Interviewer: The binder covers a largely helical surface of the conjugal transfer protein TraR from Micromonosporaceae.

The target sequence is: MLSRQDQLDALRAVLEEQFQRQTEELTELTVYSGDPERNGYDPHEIATRIATTRQTLAETTQALQRMAEGTYGRCEECQADIPVERLEIRPQARYCVACQRVRSA

The starting nanobody is: QVQLQESGGGLVQAGGSLRLSCAASGSFSRLLQTGWYRQAPGKLRELVAAITMYGSIRYADSVKGRFTISRDNAKNTVYLQMNSLKAEDTAVYYCNAIEFRGGEVYFYWGQGTQVTVSS

Folding the sequences together gives this model.
């Protein structure tokens, strides 16, 4: 059985892979936005995807920064450990389930 | 704010080698990723190589085994060693950096340096 720290360390590789995909997507979108009509893309669709990808990349970056600082996997509201099962589904999570529900309400 | 300055481009014979350098100004430690893209006439800009602040490295398939990216954090410089050059490598090579600052992601590009591989 992996320890909690071993499970969190494994999530670094997942986050780094997501970072790579998100940077590639954002770069491609921003290159194409200079002339989206030549590439057949709807300018409104491209702008929306750029905004979404920037937000997702920021979340991935913040998670990697928390790993570097030693605070990854702790709820930023109540300081409890975030369940590994939640982090396996959403490695960018900052809050435990209970605190996330309060913030989303 | 980050400013990028490429150097090392030029004319080289097929099979030869060339080393590109990109000096970054400002807060190099805040750069999540630095790397190289290239663009040939009439083509889209494409990734060549990238290195993250955590040391993870990515290469385009077309350059694997021939190109090596490295970073010198003390000099705020990223390098691209290009070996076994082919005519297909002819392009303008751009340095790129990604910075995370104030909750936002920023992209920076250099002005580009021409690499021409002759047969």
């Amino acid at each position: 059985m992996l320890s909690r720290q071993d499970q969190l360390d494994a999530l670094r590789a997942v986050l780094e892979e997501q970072f790579q995909r998100q940077t590639e997507e954002l770069t491609e979108l921003t290159v194409y936005s200079g002339d989206p009509e030549r590439n057949g893309y709807d300018p409104h669709e491209i702008a929306t995807r750029i905004a979404t990808t920037r937000q997702t990349l920021a979340e991935t970056t913040q998670a990697l920064q928390r790993m570097a600082e030693g605070t990854y996997g702790r709820c930023e509201e109540c300081q409890a450990d975030i369940p590994v099962e939640r982090l396996e589904i959403r490695p960018q999570a900052r809050y435990c389930v209970a605190c996330q529900r309060v913030r989303s309400a | 704010q980050v400013q990028l300055q490429e150097s090392g481009g030029g004319l080289v014979q097929a099979g030869g080698s060339l080393r590109l350098s990109c000096a970054a100004s400002g807060s190099f430690s805040r750069l999540l990723q630095t790397g190289w893209y290239r663009q040939a006439p009439g083509k889209l800009r494409e990734l060549v190589a990238a290195i993250t602040m955590y040391g993870s490295i990515r290469y385009a398939d077309s350059v694997k085994g021939r190109f090596t990216i490295s970073r010198d954090n003390a000099k705020n410089t990223v390098y691209l060693q290009m070996n076994s050059l082919k005519a297909e490598d002819t392009a303008v090579y751009y340095c790129n950096a990604i910075e995370f600052r104030g909750g936002e992601v920023y992209f920076y590009w250099g002005q580009g340096t021409q690499v021409t591989v002759s047969s």

How do they meet?

Designer: Numbering runs sequentially along each chain, without an antibody scheme. The binder's three CDR loops and part of its framework cover two target stretches, roughly F19 to Y32 and R54 to Q65. All structures and binding effects here are computed estimates, untested by experiment.

Interviewer: What does R58H do in CDR2?

Designer: Predicted binding is about the same. Histidine keeps contact with target Q20 but loses the salt bridge to E24, which binder L47 now touches. The bridge therefore seems dispensable. The starting design remains the current lead.

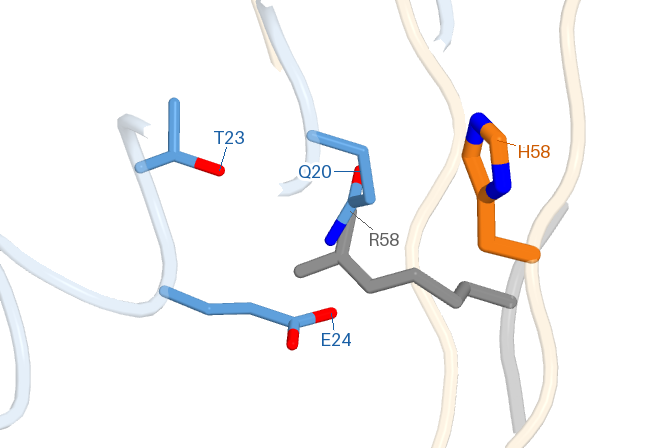
R58H beside target Q20, T23 and E24, with the old side chain gray, the new one orange and target residues blue. Each close-up shows one of several predicted models, with close polar atoms joined by dashes; the text goes by what most predictions agree on, which may be fewer bonds.

Interviewer: And L32S+R58Y+F100A?

Designer: That is a poorer predicted binder, with no reliable placement on the target. Binder L32 normally rests against target F19 and T61, and binder F100 against A58, T61, Q62 and Q65. Shrinking both plausibly removes useful nonpolar surface.

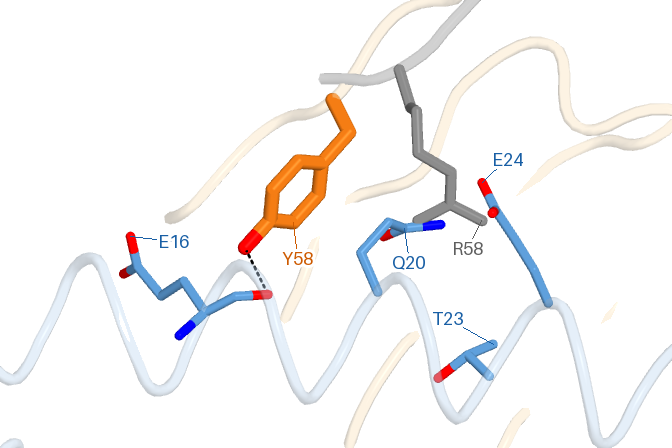
R58Y near target E16, Q20 and E24.

Interviewer: What about L32D+Y106W+F107Y?

Designer: It is expected to be a weaker binder. Binder D32 hydrogen-bonds to target Q65, and binder Y107 to T27 and the T23 backbone, while W106 finds no lasting partner. Those bonds may not repay the loss of leucine against target F19.

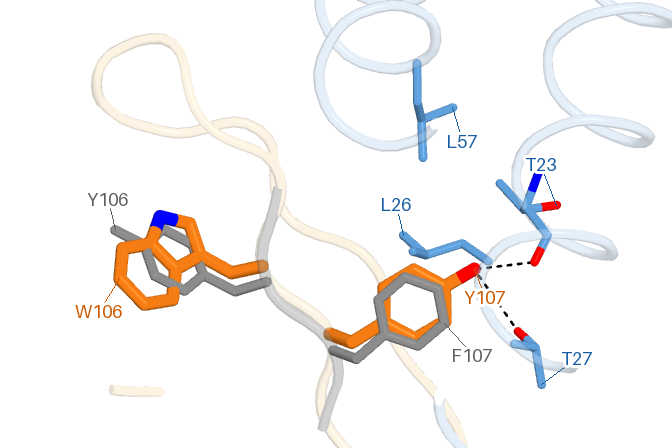
F107Y+Y106W with target T23, L26 and T27.

Interviewer: How does L32F+Q33N+G103Y fare?

Designer: It comes out a poorer predicted binder. Binder Q33 and G103 only graze the target beforehand. Two new rings might crowd the interface, but the modeled arrangement is too uncertain to show a cause.

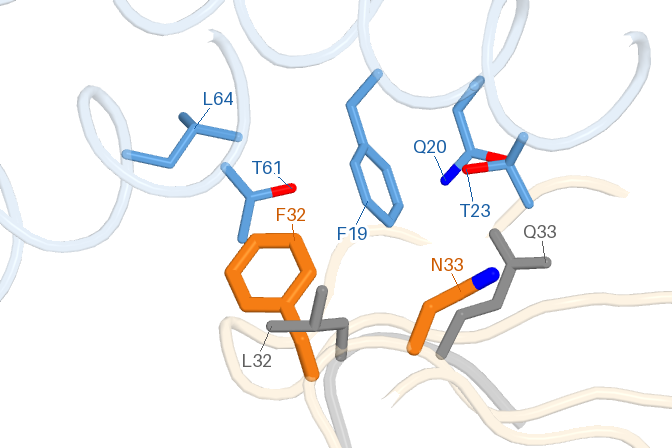
L32F+Q33N near target F19, T23 and T61.

Interviewer: And L32R+Y54K+R58Y?

Designer: A much weaker binder is expected, again without a dependable pose. Positive charges replace side chains lying against target F19, T61 and L64. Burying charge there is probably costly, though no single mutation can be blamed.

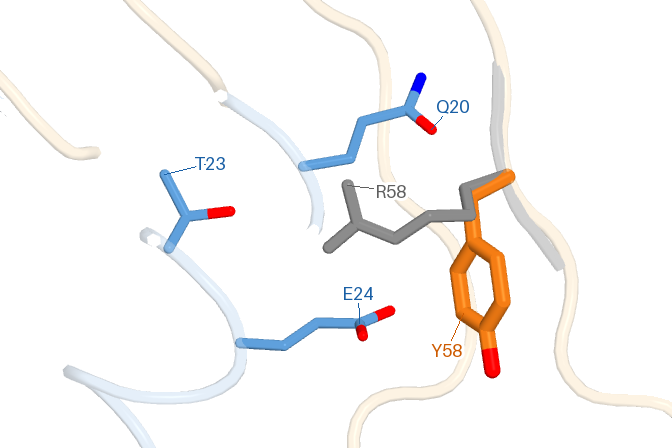
R58Y, with the variant laid onto the earlier design's pose, near target Q20, T23 and E24.

Interviewer: What happens with T52W+I98L+F107Y?

Designer: This is a poorer predicted binder. Binder W52 reaches beyond target F19 to E16 and L64, while binder Y54 shifts from L64 to A68. Binder L98 keeps target T23, and Y107 adds hydrogen bonds. The bulky tryptophan may displace its neighbor.

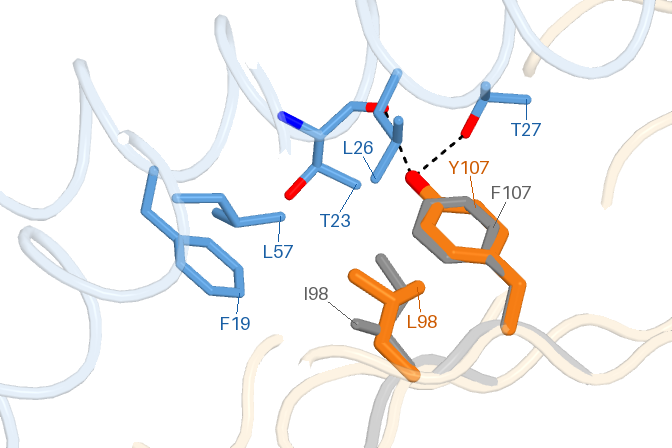
F107Y+I98L beside target T23, L26 and T27.

Interviewer: And L32I+G103D+F107Y?

Designer: Expected binding is essentially unchanged. Isoleucine preserves the contacts with target F19 and T61, while binder D103 and Y107 hydrogen-bond to target Q62 and T27, respectively. Tyrosine at 107 thus seems tolerable, though the extra bonds bring no net gain.

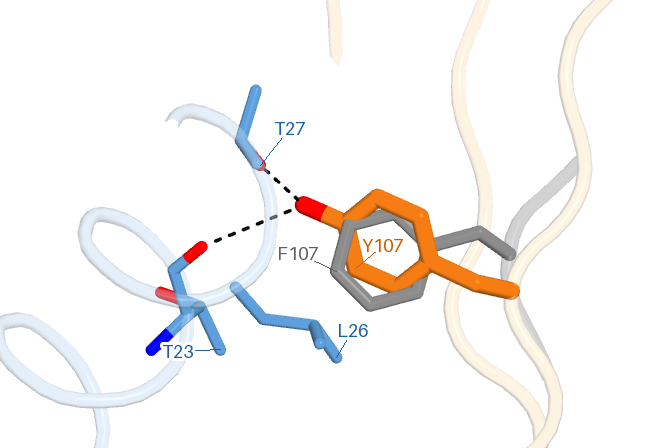
F107Y with target T23, L26 and T27.

Interviewer: What about L31I+Y106F+F107L?

Designer: It is a better predicted binder and becomes the current lead. Binder I31 and F106 make no persistent target contact, while L107 takes over the ring's place against target L26 and T27. Leucine may fit there more comfortably, but the contacts do not single out a cause.

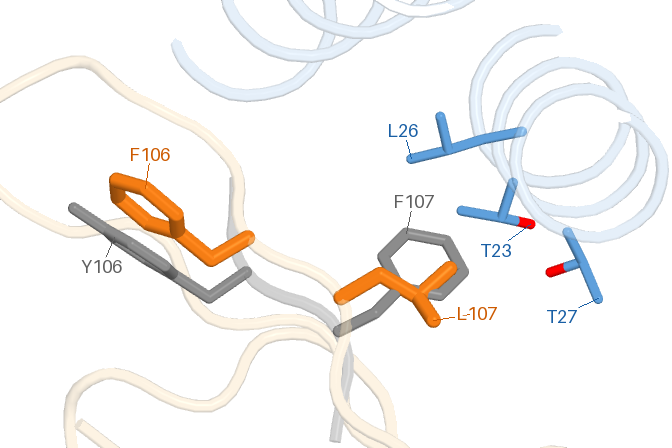
F107L+Y106F near target T23, L26 and T27.

Interviewer: On that background, what does L32F+F100L do?

Designer: Predicted binding holds level, so the lead stays. Binder F32 adds target L64, while binder L100 loses A58 but keeps T61, Q62 and Q65. Both positions appear to accept another sizable hydrophobic residue, at least together.

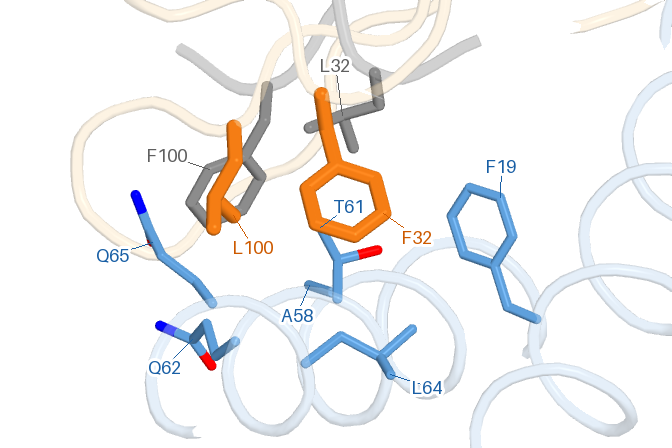
F100L+L32F among target F19, A58, T61 and L64.

Interviewer: And Y54F+F100Y+L107R?

Designer: That is a far poorer predicted binder. Binder R107 hydrogen-bonds to target T27 but abandons L26, and binder Y100 loses target A58, although F54 spreads its contacts. Putting a charge where leucine meets leucine is a plausible cost.

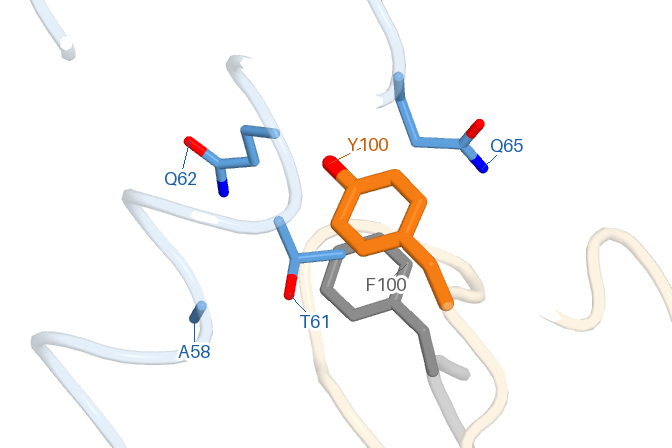
F100Y beside target A58, T61, Q62 and Q65.

Interviewer: How about L32F+Y54F+I98V?

Designer: It roughly matches the current lead in predicted binding. Both new rings reach target L64, while the shorter V98 only brushes target T23. Gains and losses may cancel, and nothing carries forward.

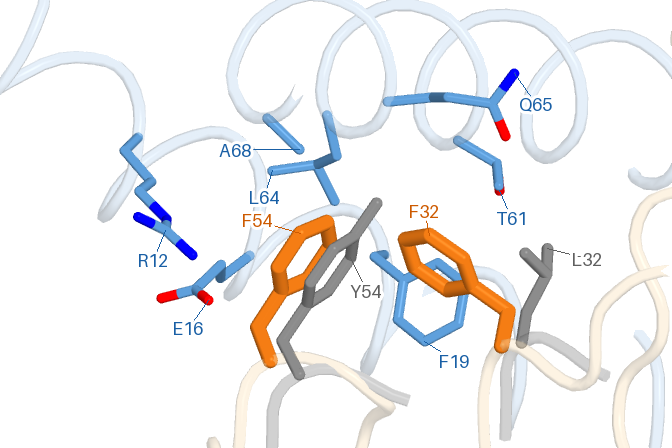
Y54F+L32F near target R12, F19, L64 and A68.

Interviewer: What comes of R58L+I98S?

Designer: A weaker binder is expected. Binder L58 loses the bridge to target E24, and binder S98 no longer rests on target T23. Since histidine loses that bridge harmlessly, the small polar serine is the likelier cause, though it is not isolated.

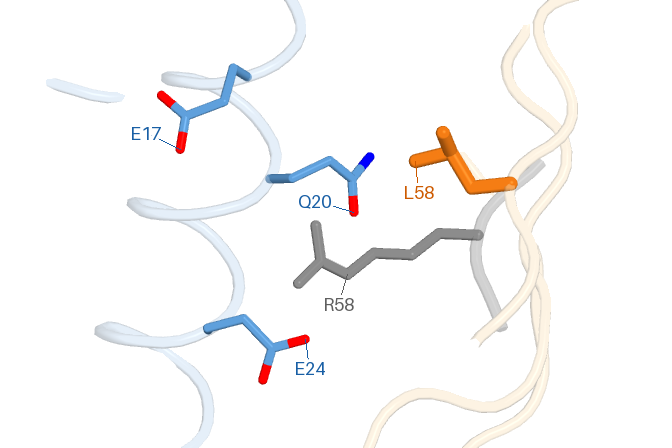
R58L with target E17, Q20 and E24.

Interviewer: And S56K+F100V+L107I?

Designer: It is a much poorer predicted binder. Binder K56 forms a salt bridge with target E16 but sits near the positive R12. Binder V100 retains only target T61, and I107 only target L26. Side chains that branch close to the backbone may cover these patches badly.

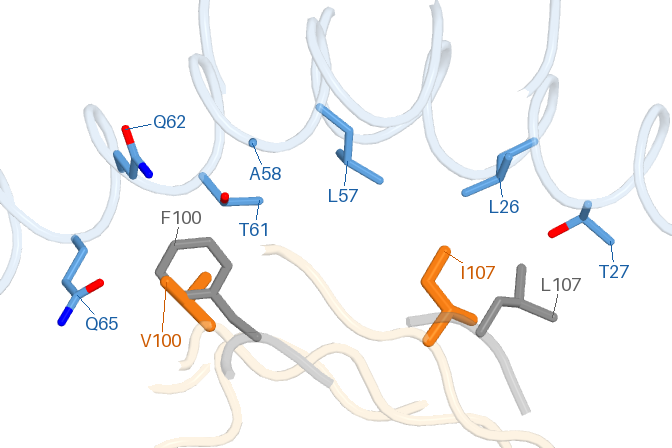
F100V+L107I among target L26, T27, A58 and T61.

Interviewer: What does Q33G+S56T do?

Designer: No real change in binding is predicted, and the lead stands. Glycine gives up contact with target F19, while threonine meets Q20 and binder N96 gains a hydrogen bond to target T27. The glutamine appears replaceable.

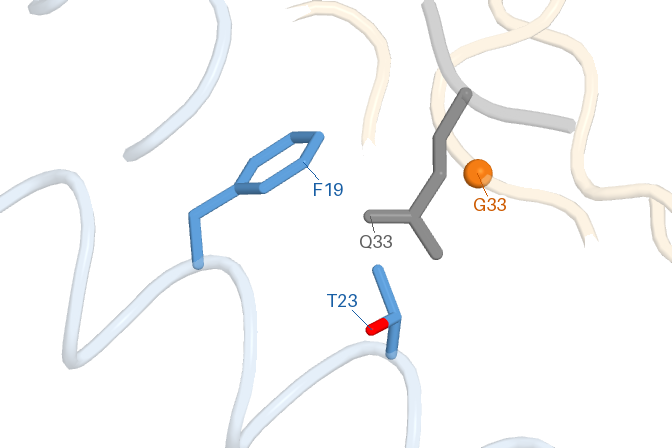
Q33G beside target F19 and T23.

Interviewer: And T52N?

Designer: This is expected to be a stronger binder, and it becomes the current lead. Asparagine touches target F19 as threonine does, and framework W109 gains a hydrogen bond to target T30. The gain belongs to this mutation, but its local contacts do not explain it.

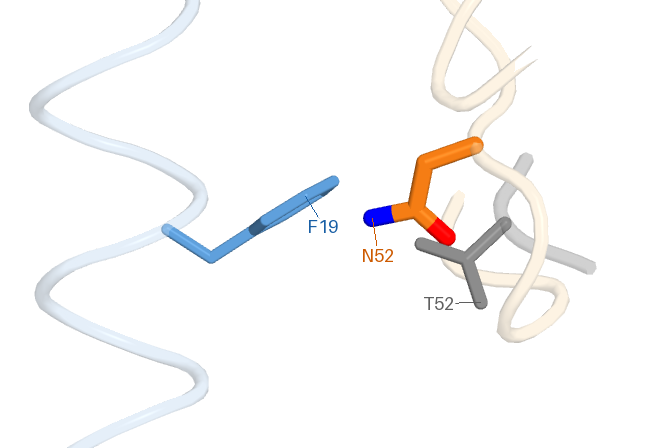
T52N next to target F19.

Interviewer: How does R30L+Y54F fare?

Designer: It is a better predicted binder, so both mutations carry forward. Binder L30 grazes target T61 and Q65, where arginine has no stable contact. Binder F54 keeps target F19 and L64 and adds E16. Lower polarity may suit this patch, even though binder L32 loses target T61 and W109 loses its hydrogen bond.

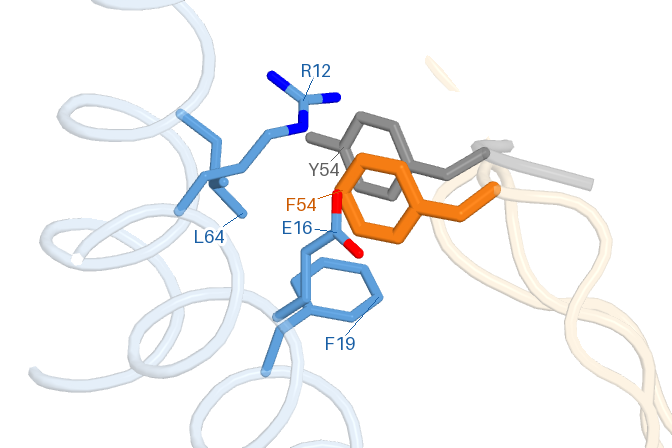
Y54F with target E16, F19 and L64.

Interviewer: What about F100K+F106Y?

Designer: The result is a poorer predicted binder. Binder K100 keeps target A58 and T61 but loses Q62 and Q65, while position 106 still just skims target R54. A flexible, charged chain probably substitutes badly for the broad ring.

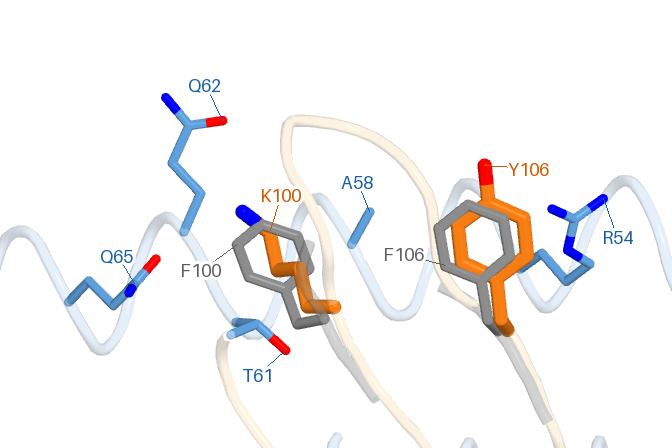
F100K+F106Y near target R54, A58, T61 and Q62.

Interviewer: And F28V+Q33A+S56V?

Designer: A stronger binder is expected, making this the current lead. Binder A33 trades a hydrogen bond to target T23 for simple packing, and W109 regains its bond to target T30. Neither valine engages the target much. Alanine may let the surfaces settle together, but the credit cannot be divided.

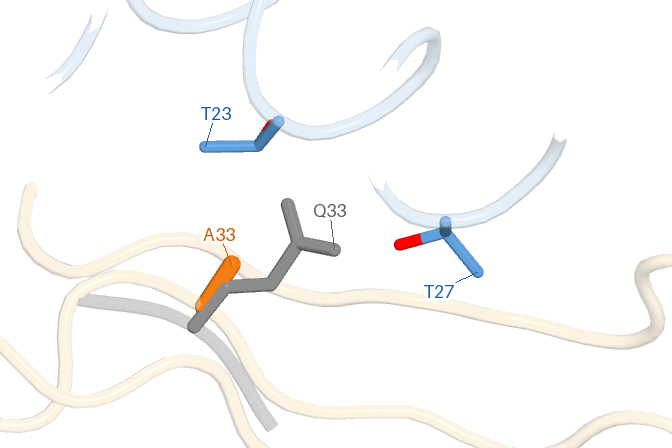
Q33A beside target T23 and T27.

Interviewer: What happens with F100Q+V105Q+L107V?

Designer: It is expected to be a far weaker binder. Binder Q100 keeps only glancing contact. Binder Q105 holds its backbone hydrogen bond to target R54 but stops packing against R54 and A58, and V107 loses target T27. CDR3 seems to forfeit much of its nonpolar coverage.

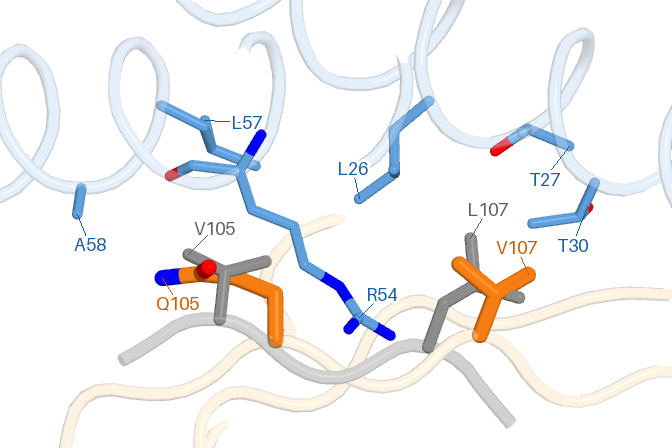
V105Q+L107V among target L26, T27, R54 and A58.

Interviewer: Which design is best overall?

Designer: The one carrying F28V+R30L+L31I+Q33A+T52N+Y54F+S56V+Y106F+F107L. It is a far better predicted binder than the start, with a confidently modeled interface.

Its sequence is: QVQLQESGGGLVQAGGSLRLSCAASGSVSLILATGWYRQAPGKLRELVAAINMFGVIRYADSVKGRFTISRDNAKNTVYLQMNSLKAEDTAVYYCNAIEFRGGEVFLYWGQGTQVTVSS

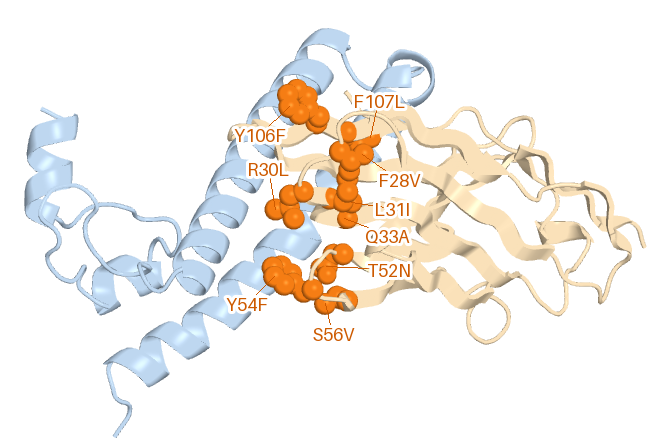
The whole final complex, with the target pale blue, the binder pale orange and side chains that differ from the start as orange spheres.

Interviewer: So what does this target want from a binder?

Designer: The predictions favor well-fitted hydrophobic side chains. In CDR3, binder L107 covers target L26, T27 and T30, binder F100 covers A58, T61 and Q62, and binder I98 meets T23 and L26. Binder V105 lies against target L57 and A58 while its backbone bonds to R54.

Around target F19, they favor a hydrophobic residue at binder position 32, asparagine at 52 and an aromatic ring at 54, with a small alanine nearby at 33. Binder N96 and W109 add hydrogen bonds to target T27 and T30, while the salt bridge from binder R58 appears optional.

They disfavor variants with charge at binder positions 32, 54, 100 or 107, small or polar residues at 98 or 100, tryptophan at 52, or valine or isoleucine at 107, though these warnings all come from combined mutations. Across the models, extra hydrogen bonds seem a poor exchange for lost nonpolar fit.